# Exploring a nanobody's interface with a polyketide cyclase

The starting design is a 125-residue nanobody that rests all three of its binding loops on a polyketide cyclase from Mycobacteriaceae. CDR1 lies beside acidic strand residues, CDR2 covers a largely hydrophobic patch, and CDR3 reaches across a helix. The structures and binding effects described here are plausible, but all are computed and none measured.

Target sequence: MVELYNLELWNNQRYDLVDEIIADTMVRHEVGESHTLSRADARKRVEDMWEQFESLTFVLNSVIADEDGQHVAIVYDSTISAKDGSEFKIASIEVFKVVDGRITDVWNCGYGQGVWS

Starting nanobody: QVQLQESGGGLVQAGGSLRLSCTTSGFTFGFYALSWFRQAPGEEREFVGAIIFAGSYTDYADSVEGRFTISRDNAKNTFYLQMNSLKTEDTAVYYCARSDDMFLIGKREEDLSVWGQGTQVTVSS

A model of the two together, with the target as the first chain:
Amino acid sequence: MVELYNLELWNNQRYDLVDEIIADTMVRHEVGESHTLSRADARKRVEDMWEQFESLTFVLNSVIADEDGQHVAIVYDSTISAKDGSEFKIASIEVFKVVDGRITDVWNCGYGQGVWS
Amino acid sequence: QVQLQESGGGLVQAGGSLRLSCTTSGFTFGFYALSWFRQAPGEEREFVGAIIFAGSYTDYADSVEGRFTISRDNAKNTFYLQMNSLKTEDTAVYYCARSDDMFLIGKREEDLSVWGQGTQVTVSS
């Protein structure tokens, strides 16, 4: 589920997967605030990113699930190519909550420049 | 609460320079795209430039590229617009703004959720 979100929806623009992998609403938890997204909001977020950049490639360096599979932590980086030909990289750790096979929550504490060593 | 406050506007002669500041509070600095917009009287707000991905990427409107530079100071929770080689057509109220998402470059007014109050820049001939 989390792998489909990152590798198919984001990398491959598989917008047809949104109903399968995202709950009716998904909450993004950031330090000090949260943002509630509908499925349409979550799709639009990916669409807007692809409209603004030439390419996005997310790589999952590690995936850790709890015993019940309800919480999944990922260690990832992404290479982003701008339309002017420049390239940059971001890296982060995120935790996803999955209920009834769909993502309901994401926790993120920030992004670093680069890739995991 | 999330706040943005611009400062540093004023009157400057054409060919001159001016540095605007946008002081931020109520959110983790560097997580979000931060943008400068400007609005001349009777016109819609116009994108000037943005800084995203914790400073990994900057983007500028064609009309200001090469003359304006966005930078930031994490210790002060402040980002800046350095304006050089100013022209009379740069006269406007300048606004800083934030999107709700680090991935969303705030080039369109609807992409931004939090706005500052604006600071007037006047470039005389």
């Amino acid at each position: 589920m989390v792998e489909l979100y990152n590798l198919e929806l984001w990398n491959n623009q598989r917008y047809d997967l949104v109903d399968e992998i995202i709950a009716d609403t998904m909450v993004r938890h950031e330090v000090g605030e949260s943002h509630t997204l509908s499925r349409a909001d979550a799709r639009k977020r990916v669409e807007d990113m692809w409209e603004q950049f030439e390419s996005l490639t997310f790589v999952l360096n590690s995936v850790i699930a709890d015993e019940d599979g309800q919480h999944v932590a990922i260690v990832y980086d992404s290479t982003i190519s701008a339309k002017d030909g420049s390239e940059f990289k971001i890296a982060s750790i995120e935790v996803f909550k999955v209920v009834d096979g769909r993502i309901t929550d994401v926790w993120n504490c920030g992004y670093g420049q680069g890739v995991w060593s | 609460q999330v706040q943005l406050q611009e400062s540093g506007g004023g009157l400057v002669q054409a060919g001159g320079s001016l540095r605007l500041s946008c002081t931020t509070s109520g959110f983790t600095f560097g997580f979000y795209a931060l943008s400068w917009f400007r609005q001349a009287p009777g016109e819609e707000r116009e994108f000037v430039g943005a800084i995203i991905f914790a400073g990994s990427y900057t983007d500028y409107a064609d009309s200001v590229e090469g003359r304006f530079t966005i930078s930031r100071d994490n210790a002060k929770n402040t980002f800046y617009l350095q304006m050089n080689s100013l022209k009379t057509e740069d006269t406007a109220v300048y606004y800083c703004a934030r999107s709700d998402d680090m991935f969303l470059i705030g080039k369109r007014e609807e992409d931004l959720s939090v706005w500052g109050q604006g600071t007037q820049v006047t470039v005389s001939s």

Numbering runs sequentially along each chain, without an antibody scheme. Every mutation is in the nanobody, and each mutant is compared with the parent, the best design so far.

## 1. What does a hydroxyl do in F31Y?

Result: F31Y is predicted to strengthen binding, and this mutant becomes the parent.

In CDR1, Phe31 rests against the target's Cys109 and Gly110. Tyr31 keeps both contacts, reaches target Glu30, and hydrogen-bonds to the target's Asn108 side chain and the backbone of Asn108 and Gly110. The hydroxyl probably helps by engaging polar groups beside the ring. CDR2 also gains hydrogen bonds to target Tyr111 and Gln113.

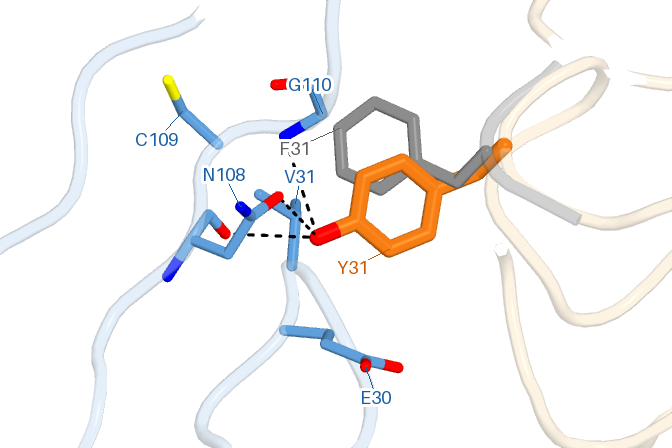
F31Y, with the old side chain in gray, the new one in orange, and target residues including Glu30, Asn108 and Gly110 in blue. These views use one predicted model apiece and draw its polar contacts as dashes; the description keeps to bonds found in a majority of the models.

## 2. How does A54V+F103L fare?

Result: The modelled interaction gets stronger, and both mutations are carried forward.

In CDR2, Ala54 offers a backbone hydrogen bond to target Gln113, whereas the larger Val54 nestles against the target's Ile90, Tyr111 and Gln113. In CDR3, Leu103 retains phenylalanine's contacts with target Met49, Gln52 and Tyr111, but trades Trp10, Arg45 and Ile90 for Ile80. The hydrophobic surfaces may fit better overall, although the nanobody's Phe53 loses contacts. Neither mutation can be credited alone.

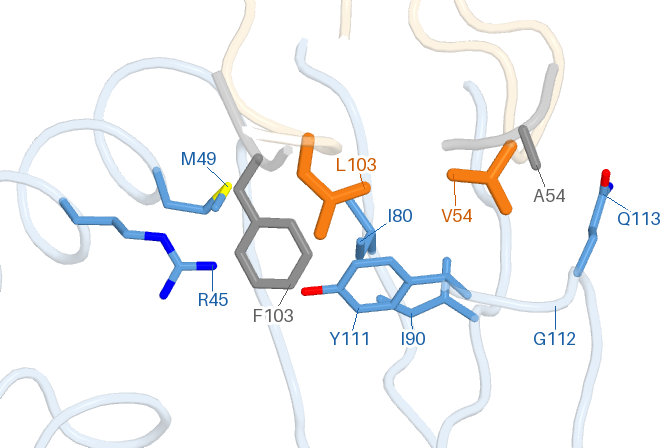
A54V+F103L among target residues including Met49, Ile80, Ile90, Tyr111 and Gln113.

## 3. Does the type of positive side chain matter in R98K?

Result: Predicted binding is about the same, so the parent keeps Arg98.

Arginine and lysine at this CDR3 position both form a salt bridge with target Glu33, suggesting that either can supply the charge.

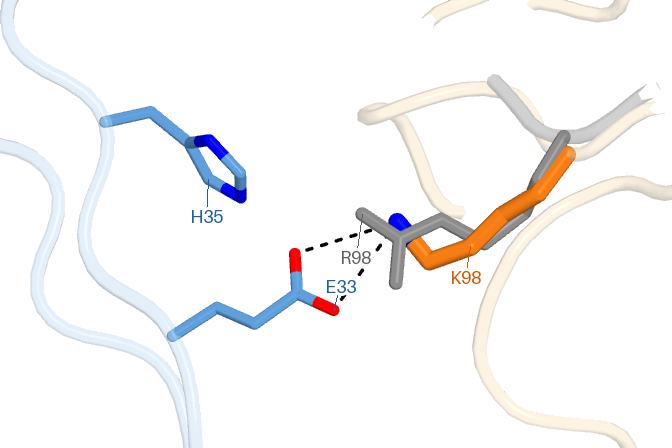
R98K beside target Glu33 and His35.

## 4. What happens when D101S removes a charge?

Result: The modelled interaction gets weaker, and Asp101 stays.

Asp101 in CDR3 forms a salt bridge with Arg45 on the target helix. The short, neutral serine hardly reaches that arginine, so the lost charge pairing is the likely cost.

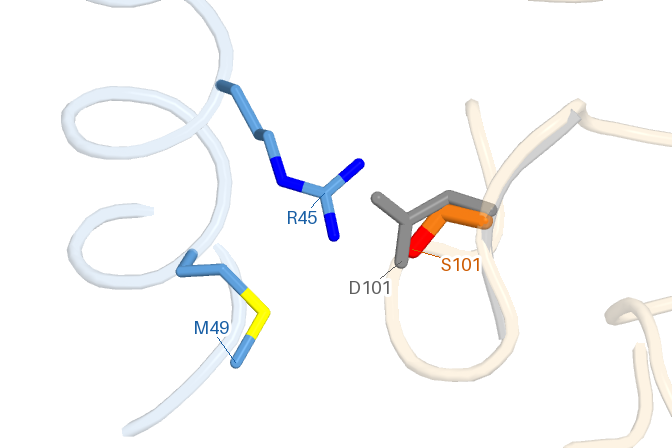
D101S near target Arg45 and Met49.

## 5. What do the added rings of L104Y+G106H do?

Result: This pair is predicted to weaken binding and is set aside.

Leu104 in CDR3 lies against the target's Arg45, Asp48 and Met49. Tyr104 keeps the last two and exchanges Arg45 for Gln52. Position 106 has no lasting target contact as either glycine or histidine. Tyrosine may fit the helix less well, or the loop may need glycine's flexibility; this mutant cannot separate the two.

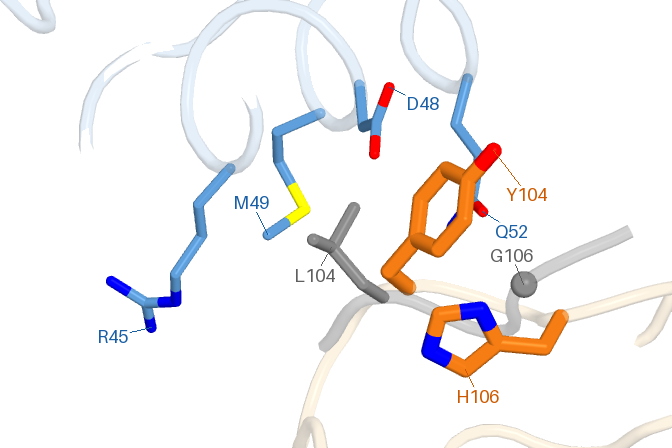
L104Y+G106H with target Arg45, Asp48, Met49 and Gln52.

## 6. How does the interface respond to Y32D?

Result: The modelled interaction gets much weaker, and the parent stands.

Tyr32 in CDR1 hydrogen-bonds to target Glu30 and leans on both Glu30 and Glu33. Asp32 holds no stable contact, and the nanobody's Tyr31 and Val54 lose some packing too. Beyond removing the ring, the mutation puts a negative charge near two glutamates, which probably repel it.

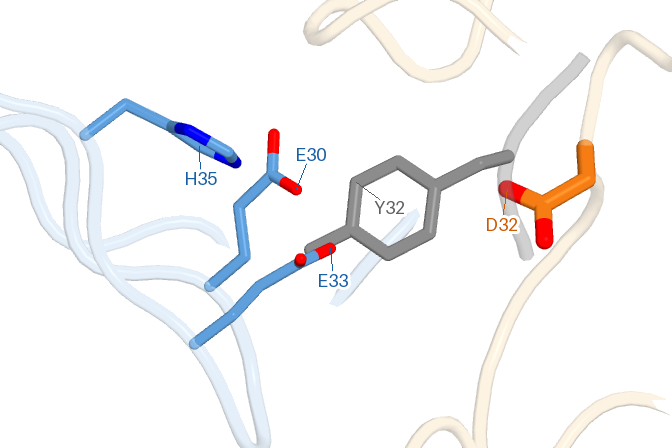
Y32D beside target Glu30, Glu33 and His35.

## 7. What comes of replacing two aspartates in D100H+D111W?

Result: Together they are predicted to weaken binding, so neither is kept.

Asp100 in CDR3 sits against target His35, close to the like-charged Glu33, while His100 only grazes His35. Trp111 adds a hydrogen bond to target Asp48 where Asp111 had no regular partner, and the nanobody's Arg108 gains salt bridges to target Asp48 and Glu51. Given those gains, the contacts do not readily explain the outcome.

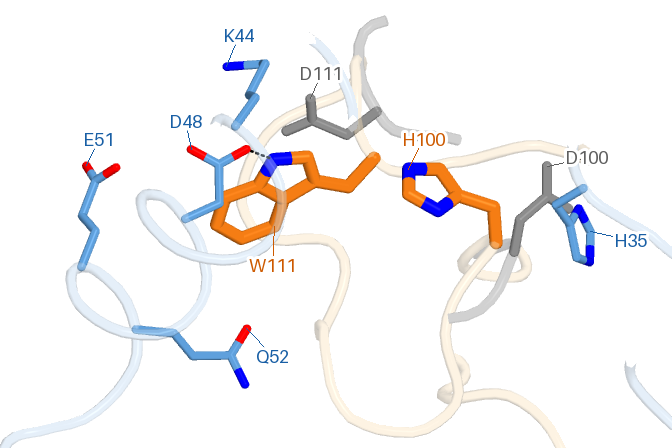
D100H+D111W with target residues including His35, Lys44, Asp48 and Glu51.

## 8. What does an aliphatic side chain do in Y32L?

Result: Y32L is predicted to weaken binding, and Tyr32 remains.

Leucine preserves none of tyrosine's contacts with target Glu30 and Glu33. The nanobody shifts on the target, gaining some contacts elsewhere while its Tyr31 and Val54 lose others. Hydrophobic bulk alone appears to be a poor match for this polar spot.

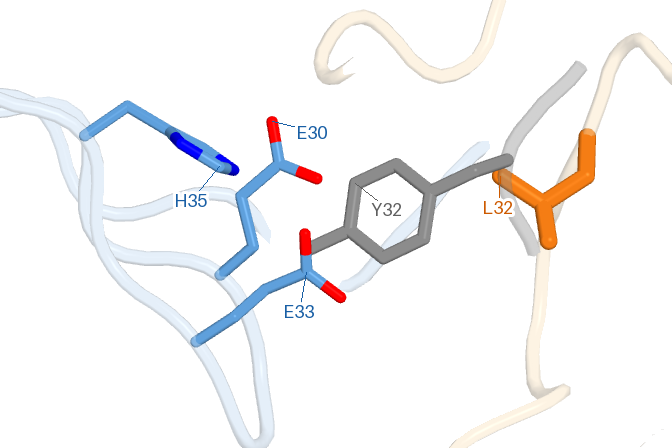
Y32L near target Glu30, Glu33 and His35.

## 9. Does D100T+I105Y shift the balance?

Result: The modelled interaction is essentially unchanged, and so is the parent.

Thr100 keeps the contact with target His35 while removing the negative charge near Glu33. Further along CDR3, Tyr105 touches target Gln52 and hydrogen-bonds to it through the backbone, just as Ile105 does. A backbone bond needs no particular side chain, which may explain the tolerance.

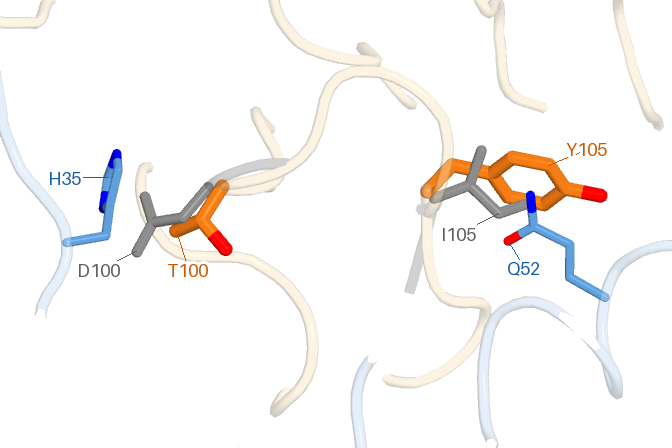
D100T+I105Y with target His35 and Gln52.

## 10. What does a longer, neutral side chain do in D101Q?

Result: With glutamine the modelled interaction gets weaker, so the parent keeps Asp101.

Gln101 touches target Arg45 and Met49 and hydrogen-bonds to the Arg45 backbone, but the salt bridge is gone, and CDR1 loses some packing. Taken with D101S, this suggests that negative charge is what counts here.

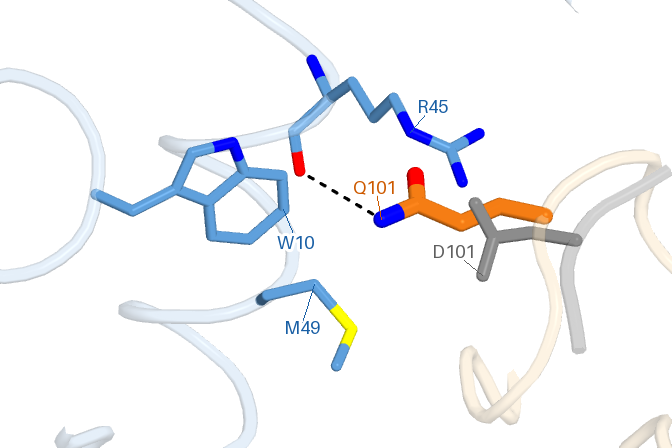
D101Q among target Trp10, Arg45 and Met49.

## 11. What happens when M102A trims a side chain?

Result: M102A is predicted to strengthen binding and joins the parent.

Met102 in CDR3 contacts target Gly110 and Tyr111, while Ala102 keeps only Tyr111. In CDR2, Val54 gains a contact with target Gly112, and Gly55 loses its backbone hydrogen bond to target Gln113. A smaller residue may ease crowding, but the contacts give no clear explanation.

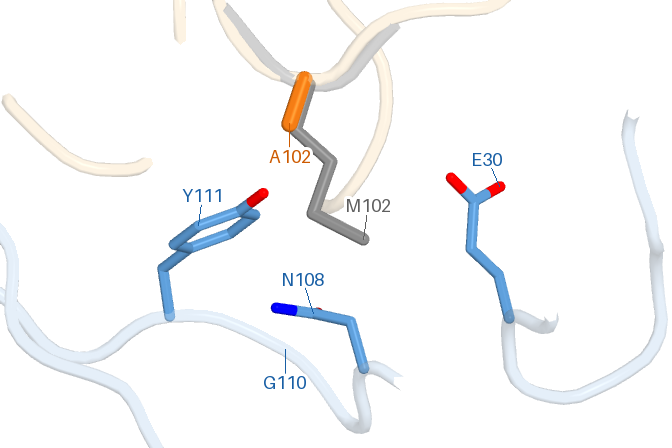
M102A with target Glu30, Asn108, Gly110 and Tyr111.

## 12. How does the hydrophobic swap D100L play out?

Result: It is predicted to weaken binding sharply and is dropped.

Leucine removes the like charge near target Glu33 but also loses aspartate's contact with His35. The nanobody's Leu103 and Leu104 lose touch with target Ile80 and Arg45, respectively. A bulky nonpolar residue here may disturb how CDR3 sits.

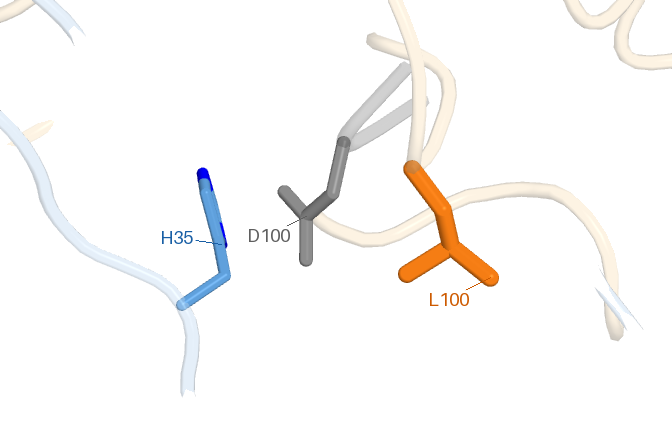
D100L beside target His35.

## 13. What does trading a ring for an amide do in Y57Q?

Result: The modelled interaction gets weaker, leaving Tyr57 in place.

Tyr57 in CDR2 covers target Ala82 and Phe88. Gln57 still meets Phe88 and adds a hydrogen bond to target Ser86, but loses Ala82. That bond apparently cannot replace a broad ring on a hydrophobic surface.

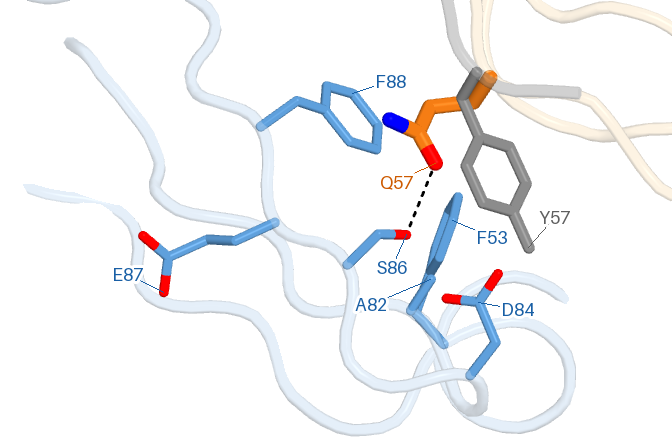
Y57Q with target residues including Ala82, Ser86 and Phe88.

## 14. How does a compact, branched residue fare in Y32V?

Result: Valine is predicted to weaken binding and is not adopted.

In this parent, Tyr32 hydrogen-bonds to target Glu30 and His35 and also lies against Glu33. Val32 sustains none of these contacts. Like aspartate and leucine, it probably lacks the reach that tyrosine's ring and hydroxyl provide.

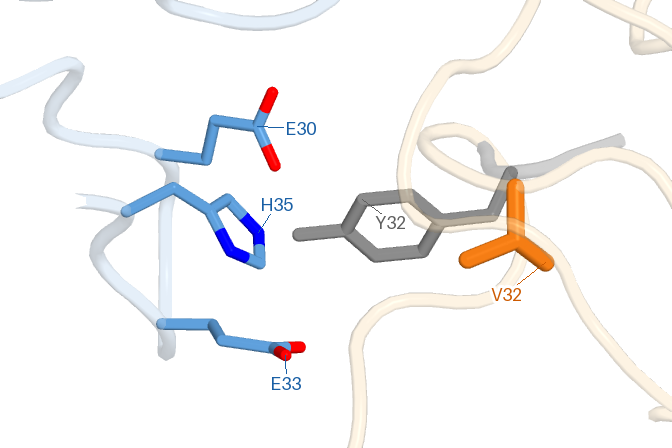
Y32V with target Glu30, Glu33 and His35.

## 15. What changes when D100N turns an acid into an amide?

Result: Predicted binding holds about level, and Asp100 is retained.

Asn100 preserves the contact with target His35 without a like charge near Glu33. That repulsion therefore seems to cost little. Across the variants at this position, small size and polarity appear to matter more than charge.

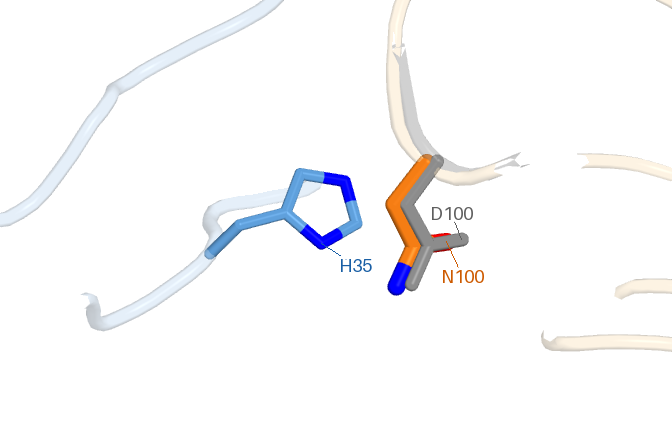
D100N next to target His35.

## The resulting design

The best design in the series is F31Y+A54V+M102A+F103L. Its modelled interaction is much stronger than that of the starting nanobody, and its interface is predicted with moderate confidence.

Final nanobody: QVQLQESGGGLVQAGGSLRLSCTTSGFTFGYYALSWFRQAPGEEREFVGAIIFVGSYTDYADSVEGRFTISRDNAKNTFYLQMNSLKTEDTAVYYCARSDDALLIGKREEDLSVWGQGTQVTVSS

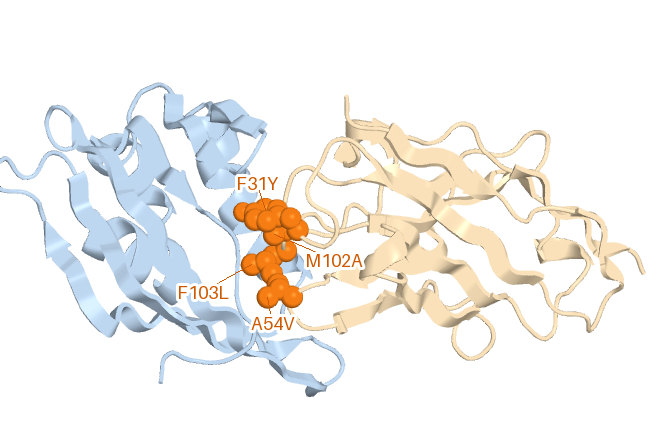
The final complex, with the target in pale blue, the nanobody in pale orange, and side chains that differ from the start as orange spheres.

## What this target wants from a binder

In CDR1, the predictions favor two tyrosines: Tyr31 to hydrogen-bond with target Asn108, and Tyr32 to reach target Glu30, Glu33 and His35. In CDR2, they favor an aromatic ring at 57 over target Ala82 and Phe88. Val54 and CDR3's Leu103, supported only as a pair, add medium-sized hydrophobic side chains.

Elsewhere in CDR3, the predictions favor a negative charge at 101 facing target Arg45, alanine over methionine at 102, and a small polar residue at 100 against target His35. Either arginine or lysine at 98 can pair with target Glu33.

They argue against replacing Tyr32, especially with aspartate, putting leucine at 100, or neutralizing Asp101. The bulkier pairs L104Y+G106H and D100H+D111W are also predicted to weaken binding, even though the latter makes new polar contacts.